Binder edits against a Denitrovibrio acetiphilus exonuclease

Target sequence: MPLFRNKEALMAQKVYIDMKTSGISPSKGEIIEICALKPDVDLMTYEMFHAYIKINSDISEIFTEIEGISKEMLDEHGVSIEDAIARFDMFVTGCEIVSFVPEYDLTFLKDAYSKCGLIFNHKVINAVRTGTKETIPTGKSLDEISNYLKVPHHGSDSTIKACEVIAKIHSKTL

Starting binder sequence: MEKTLIKRLADGKTVLVTGELYDDGDLSVMYIVETDDPFTSIVHYEDIIEGTTEDDIEEALEDAFERFKASLN

Folding the sequences together gives this model.
Amino acid sequence: MPLFRNKEALMAQKVYIDMKTSGISPSKGEIIEICALKPDVDLMTYEMFHAYIKINSDISEIFTEIEGISKEMLDEHGVSIEDAIARFDMFVTGCEIVSFVPEYDLTFLKDAYSKCGLIFNHKVINAVRTGTKETIPTGKSLDEISNYLKVPHHGSDSTIKACEVIAKIHSKTL
Amino acid sequence: MEKTLIKRLADGKTVLVTGELYDDGDLSVMYIVETDDPFTSIVHYEDIIEGTTEDDIEEALEDAFERFKASLN
Repeated sequence: MPLFRNKEALMAQKVYIDMKTSGISPSKGEIIEICALKPDVDLMTYEMFHAYIKINSDISEIFTEIEGISKEMLDEHGVSIEDAIARFDMFVTGCEIVSFVPEYDLTFLKDAYSKCGLIFNHKVINAVRTGTKETIPTGKSLDEISNYLKVPHHGSDSTIKACEVIAKIHSKTL
Repeated sequence: MEKTLIKRLADGKTVLVTGELYDDGDLSVMYIVETDDPFTSIVHYEDIIEGTTEDDIEEALEDAFERFKASLN
């Protein structure tokens, strides 16, 4: 008999995050897009934080072709890293941050906070909990998982879609 | 198959109505609603809609938007 878990009555508020970076580490790249989804009490509604971020380095043509994000787009439509981090920090304050790749996300967030004169001091947990993976197909990409869970696309592969998948993965592992 | 409609509410706020049609005829719909804060939006999900075809997706999303509007105060 599976143990039934208390959800919101005993748990901190969750926020599900994803980001896109121009490189694999803070020494090689910068955060270029952040999304965070915070569920409302009705579980059918989420408050969403989303920002594109102006960056200092170039973006390769190959990256632009794959991800659909160019430096020109970021220069025109992105906000400063300082504004994005300040507003992201406000959005996630008091929440547990849930990430599909927490080590990757933490590395970039700690670096970005530090560069803004801030200290990253939020709890981050893995979207997939040990011992509850049976409801999530193993060895699958986020795209494959999104199709399994029937999460609608929002444009191309964006951080918004990833956050939605992460929220559903975490919900199903409870 | 994916489809997005761009709609406006009476107060001028933008709503993106996004649908994805799966091979079994299930249509997932979500709404992304602009707020006064440029960093934030409200996302609403709807129950799966069964029996949709590729020819019907745009009409289904138009109908979905009318339901969404009716659900607002």

The target was the Exonuclease RNase T and DNA polymerase III protein of Denitrovibrio acetiphilus, possibly a single domain of it. The 73-residue minibinder laid its fourth strand along target residues M44 to H50, pairing backbone to backbone. The loop before that strand reached the target helix bearing R87, while the second and third strands faced target residues K150 to H154.

All structures and binding changes here were computed, and none was observed experimentally. Each variant was compared with its parent, the best design up to that point.

The first variant was F39N/S41P. Binder F39 had nestled among target F49, A51, V79, D83 and R87, and the backbones of F39 and S41 had hydrogen-bonded to target H50 and M48. The pair was predicted to diminish affinity sharply, and no reliable placement emerged. Asparagine cannot replace a large hydrophobic ring, and proline lacks the amide hydrogen used in strand pairing, so either could have been responsible.

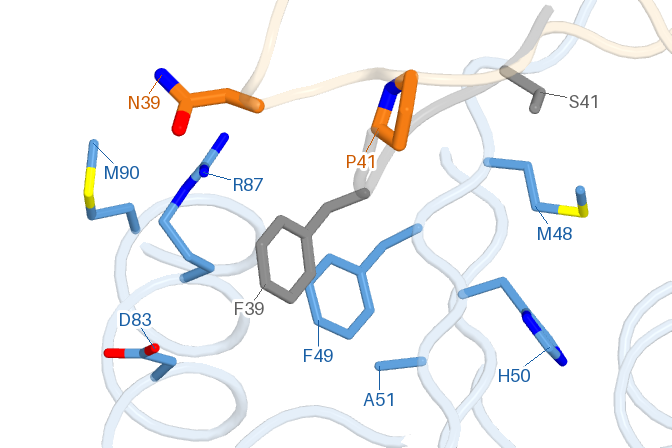
F39N/S41P laid onto the parent's pose near target M48, F49, H50 and R87, with old side chains gray, new ones orange and target residues blue. These views use one predicted model apiece and draw its polar contacts as dashes; a bond that most other predictions lack is treated as absent in the text.

E20R reversed the charge of a binder residue that had touched target P152 and hydrogen-bonded to H153. In the model, the change seemed to do nothing. Arginine bonded to target N147 and H153 but sat near the positive K161, perhaps offsetting any gain.

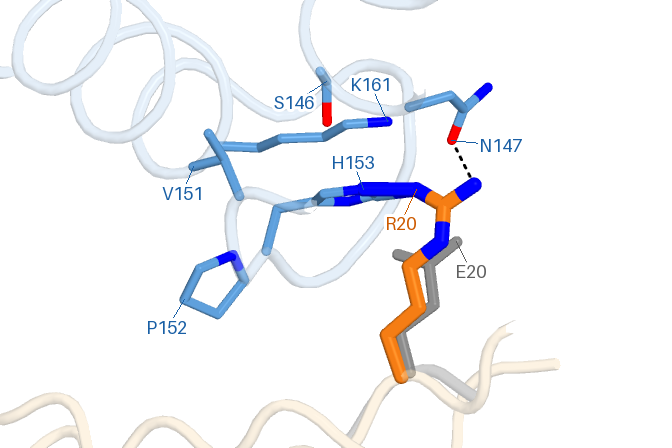
E20R with target N147, P152, H153 and K161.

L16M replaced a leucine that only grazed target H154. In predicted binding, it was neither a gain nor a loss. Methionine made no lasting contact, suggesting a peripheral position.

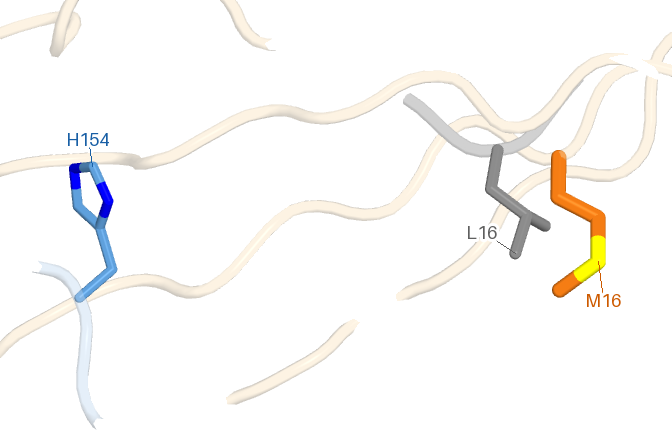
L16M beside target H154.

L16V/D37E shortened that leucine and lengthened the binder aspartate that formed a salt bridge with target R87. The pair seemed to diminish computed affinity. Valine was clear of the target and glutamate kept the bridge. Binder I32 and P38 gained contacts with target M48 and R87, but binder T40 left target F91. The longer acid may have disturbed the loop, though it was not tested alone.

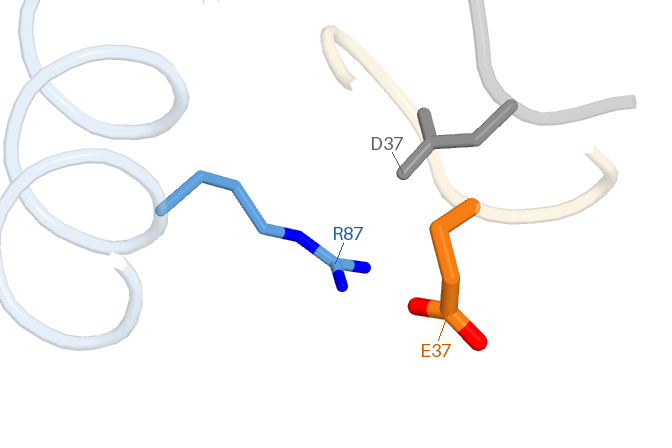
D37E with target R87.

E20T put a short side chain in place of the glutamate touching target P152 and H153. The change was predicted to make little difference. Threonine held neither contact, so those interactions probably contributed little.

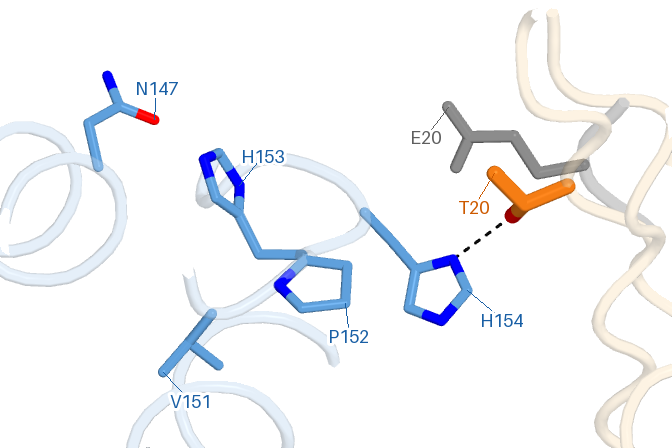
E20T near target P152, H153 and H154.

E20Y/V43N altered the same glutamate and a binder valine that paired with the backbone of target Y46 and rested against M48. In modelled binding, this was a step backward. Tyrosine leaned on target H153, and asparagine kept both of the valine's contacts. Since position 20 had tolerated other edits, the likelier cost was a polar amide against the methionine.

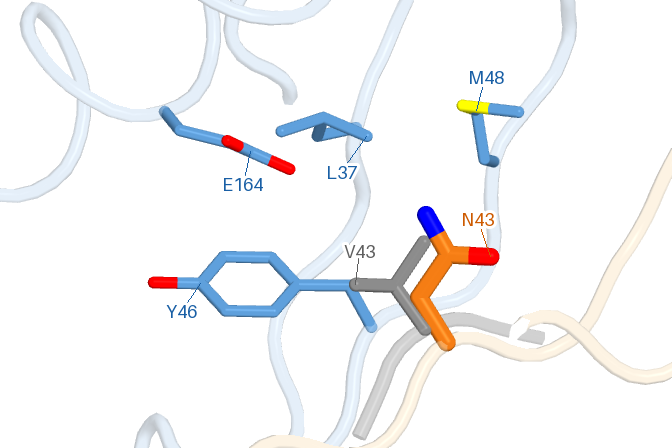
V43N among target L37, Y46, M48 and E164.

E46I/D47S removed two binder acids that only brushed target M44. The edits were predicted to diminish affinity. Neither replacement engaged the target, and such small contact losses did not explain the result.

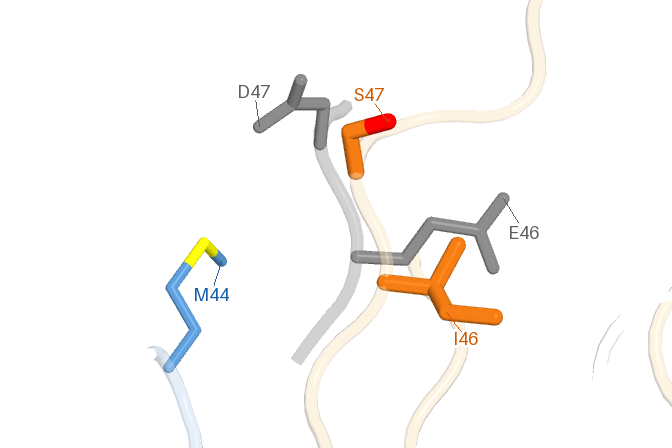
E46I/D47S near target M44.

S41M enlarged a binder residue whose contact had been a backbone hydrogen bond to target M48. The change seemed to hurt predicted binding. The bond survived and methionine touched target M48 and H50, but neighbouring binder T40 traded target F91 for E47. The added bulk may have displaced the strand from a better fit.

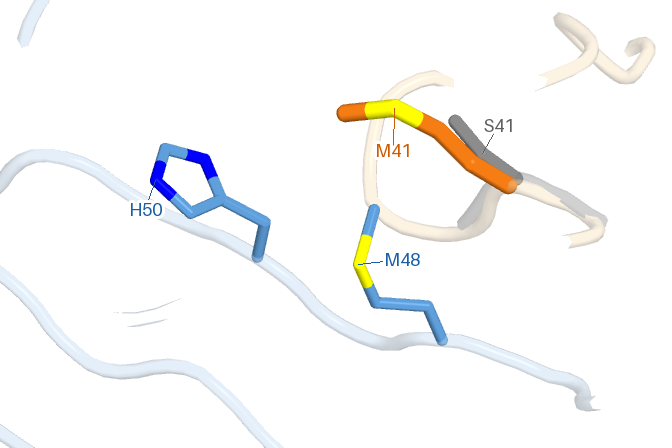
S41M with target M48 and H50.

I48L reshaped a binder side chain lying against target K150. Computed binding was about level with the parent's. Leucine lost the contact, which was apparently dispensable.

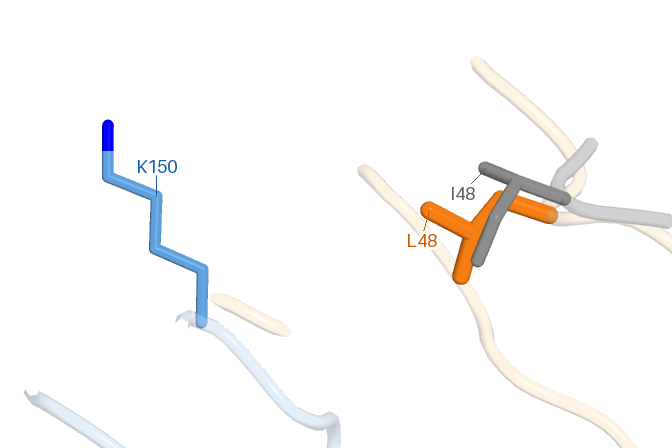
I48L near target K150.

Y22W/S28W enlarged two binder residues: Y22 had rested on target K150, while S28 had bonded to that lysine's backbone and touched P152. Modelled affinity fell. Both tryptophans met target P152 and W22 also reached H153, but the K150 contacts of both positions vanished. Two large rings may have crowded this loop.

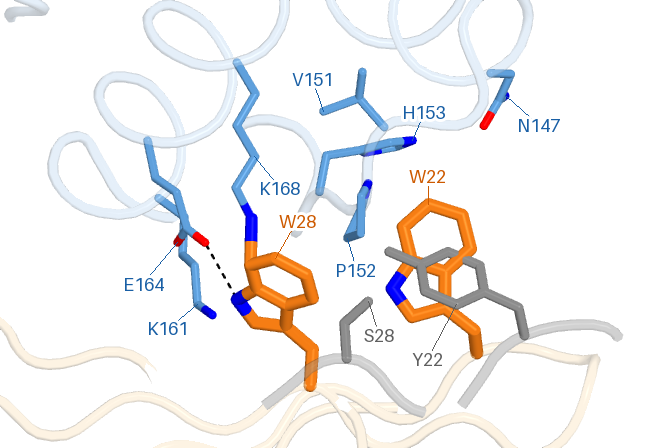
Y22W/S28W near target P152, H153 and K161.

V43Q changed only the binder valine that met target Y46 and M48. The change was predicted to hurt badly, leaving no trustworthy docked structure. Together with the V43N variant, this suggested that the position needed a hydrophobic, strand-favoring side chain rather than an amide.

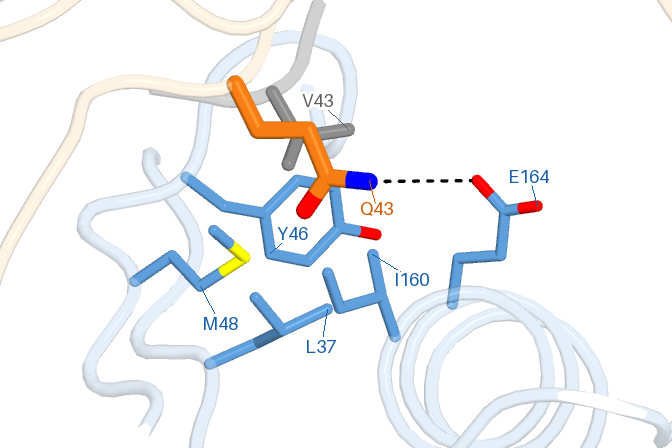
V43Q among target L37, Y46, M48 and I160.

E20P/D37N removed the binder acids that engaged target H153 and R87. In predicted binding, it ranked below the parent. Proline merely skimmed target H154 and K161, and asparagine held R87 by a hydrogen bond in place of the salt bridge. Both a distorted strand and the lost charge pair were plausible causes.

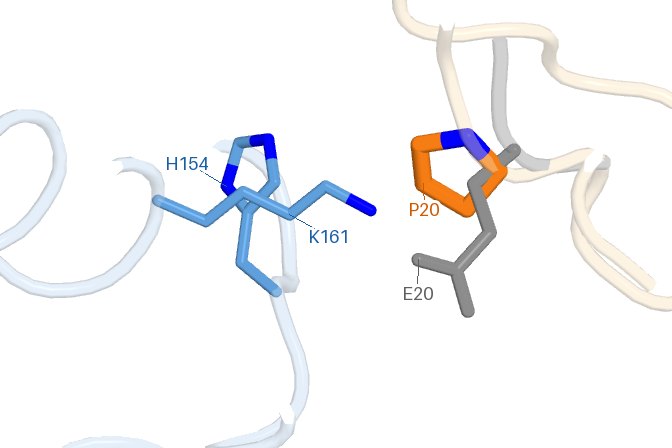
E20P near target H154 and K161, with the old binder laid onto the new pose.

Y45F removed the hydroxyl from a binder ring that lay against target Y46 and E164, its backbone bonded to target M44. The edit was predicted to enhance affinity, and it became the parent. The binder shifted, and phenylalanine kept those contacts while adding target L37 and I160. Without a hydroxyl to bury, the ring could probably settle further into this hydrophobic patch.

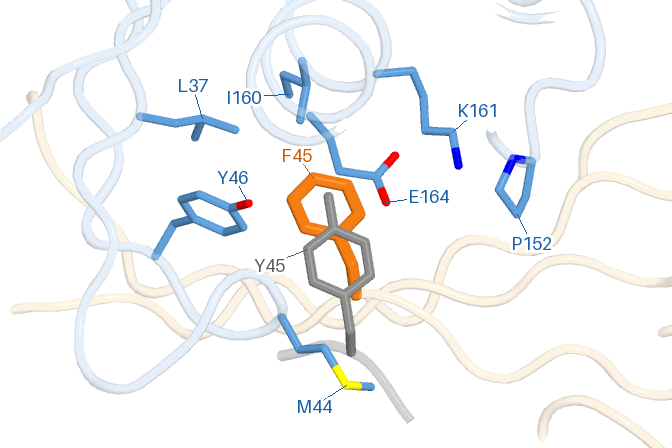
Y45F among target L37, Y46, I160 and E164.

L16V/S71R, made on the Y45F parent, changed a strand residue and a helix residue, neither then in steady contact with the target. The change seemed to help computed binding, and both edits were carried forward. The new side chains also stayed clear of the target, but binder D26 and D47 gained hydrogen bonds to target H153, and binder S28 came against it. The benefit was presumably indirect and could not be assigned to either edit.

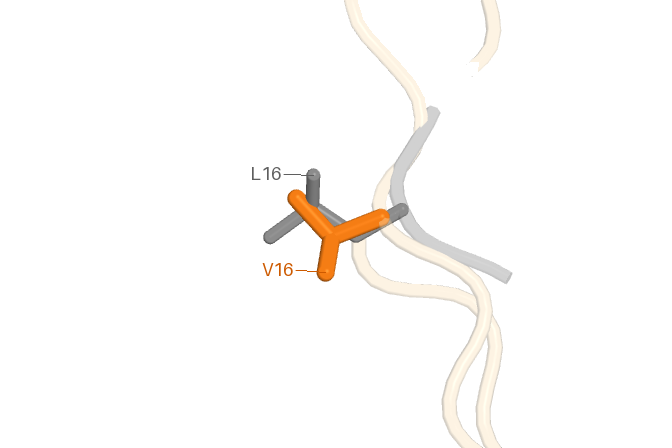
L16V, with no target residue close enough to be drawn.

D37N, on this new parent, neutralized the binder partner of target R87. In modelled binding, it was a step backward. Asparagine made no stable contact, binder F39 lost target H50 and A51, and binder H44 no longer rested on target T45. The salt bridge probably helped hold the loop and adjoining strand in place.

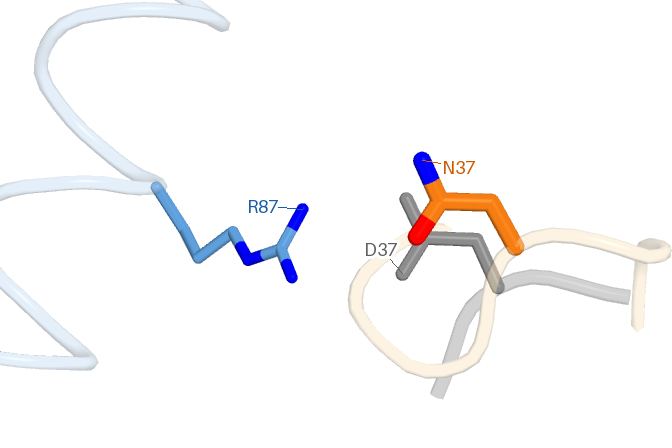
D37N near target R87.

D56S/K69E altered two binder helix residues with no sustained target contact. The pair was predicted to diminish affinity greatly. Both remained off the interface, yet the binder moved, with its E20 leaving target S156 and its Y22 no longer lying against target H153. Local contacts offered no explanation for the movement.

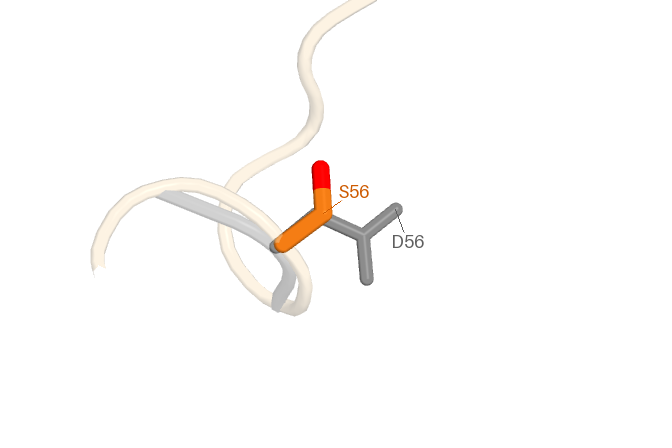
D56S with the old binder laid onto the new pose and no target residue close enough to be drawn.

D56S alone changed just one of those noncontacting residues. It seemed to hurt predicted binding, though less than the pair had. The binder again shifted, its E20 losing target S156 and its Y22 losing a hydrogen bond to the backbone of target H153. D56 may have supported the binder's own structure, and K69E probably added to the earlier loss.

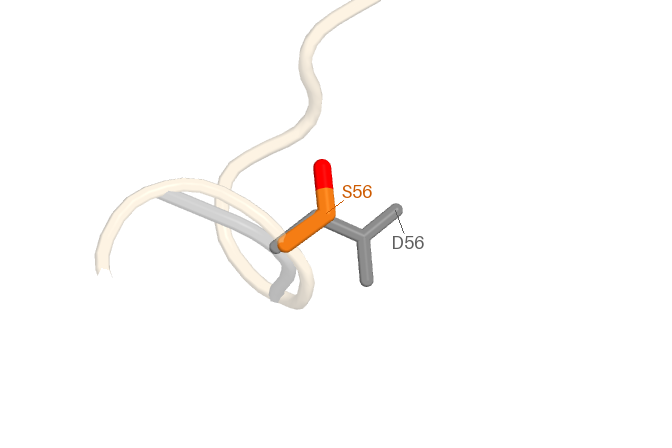
D56S as a single edit, with the old binder laid onto the new pose and no target residue near enough to be drawn.

The best design was L16V/Y45F/S71R, predicted to bind far better than the start, with a confidently modelled interface.

Final binder sequence: MEKTLIKRLADGKTVVVTGELYDDGDLSVMYIVETDDPFTSIVHFEDIIEGTTEDDIEEALEDAFERFKARLN

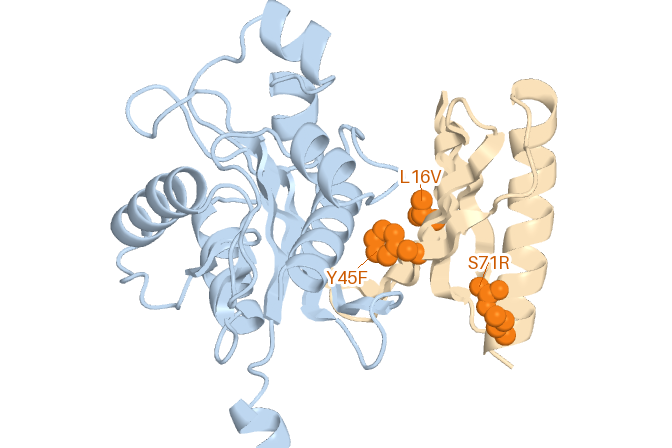
The final complex, with the target pale blue, the binder pale orange and side chains that differ from the start as orange spheres.

For this target, the predictions favored a binder strand paired with target M44 to H50 and supported by hydrophobic side chains. These were phenylalanine at binder position 45 against target L37, Y46 and I160, valine at 43 against target M48, and probably the aromatic ring at 39 between target F49 and the R87 helix. They also favored aspartate at binder 37 opposite target R87, a small residue at 41, and T40 resting on target F91. Polar groups at binder 22, 26 and 47 bonded to target H153 in the best design, while positions 20 and 48 accepted some substitutions in the starting pose.

The predictions argued against amides at binder 43, methionine at 41, a neutral residue at 37 and serine at 56, even though 56 lay off the interface. Strand prolines, paired tryptophans at 22 and 28, and removal of the acids at 46 and 47 also fared poorly, but were tested only in combinations.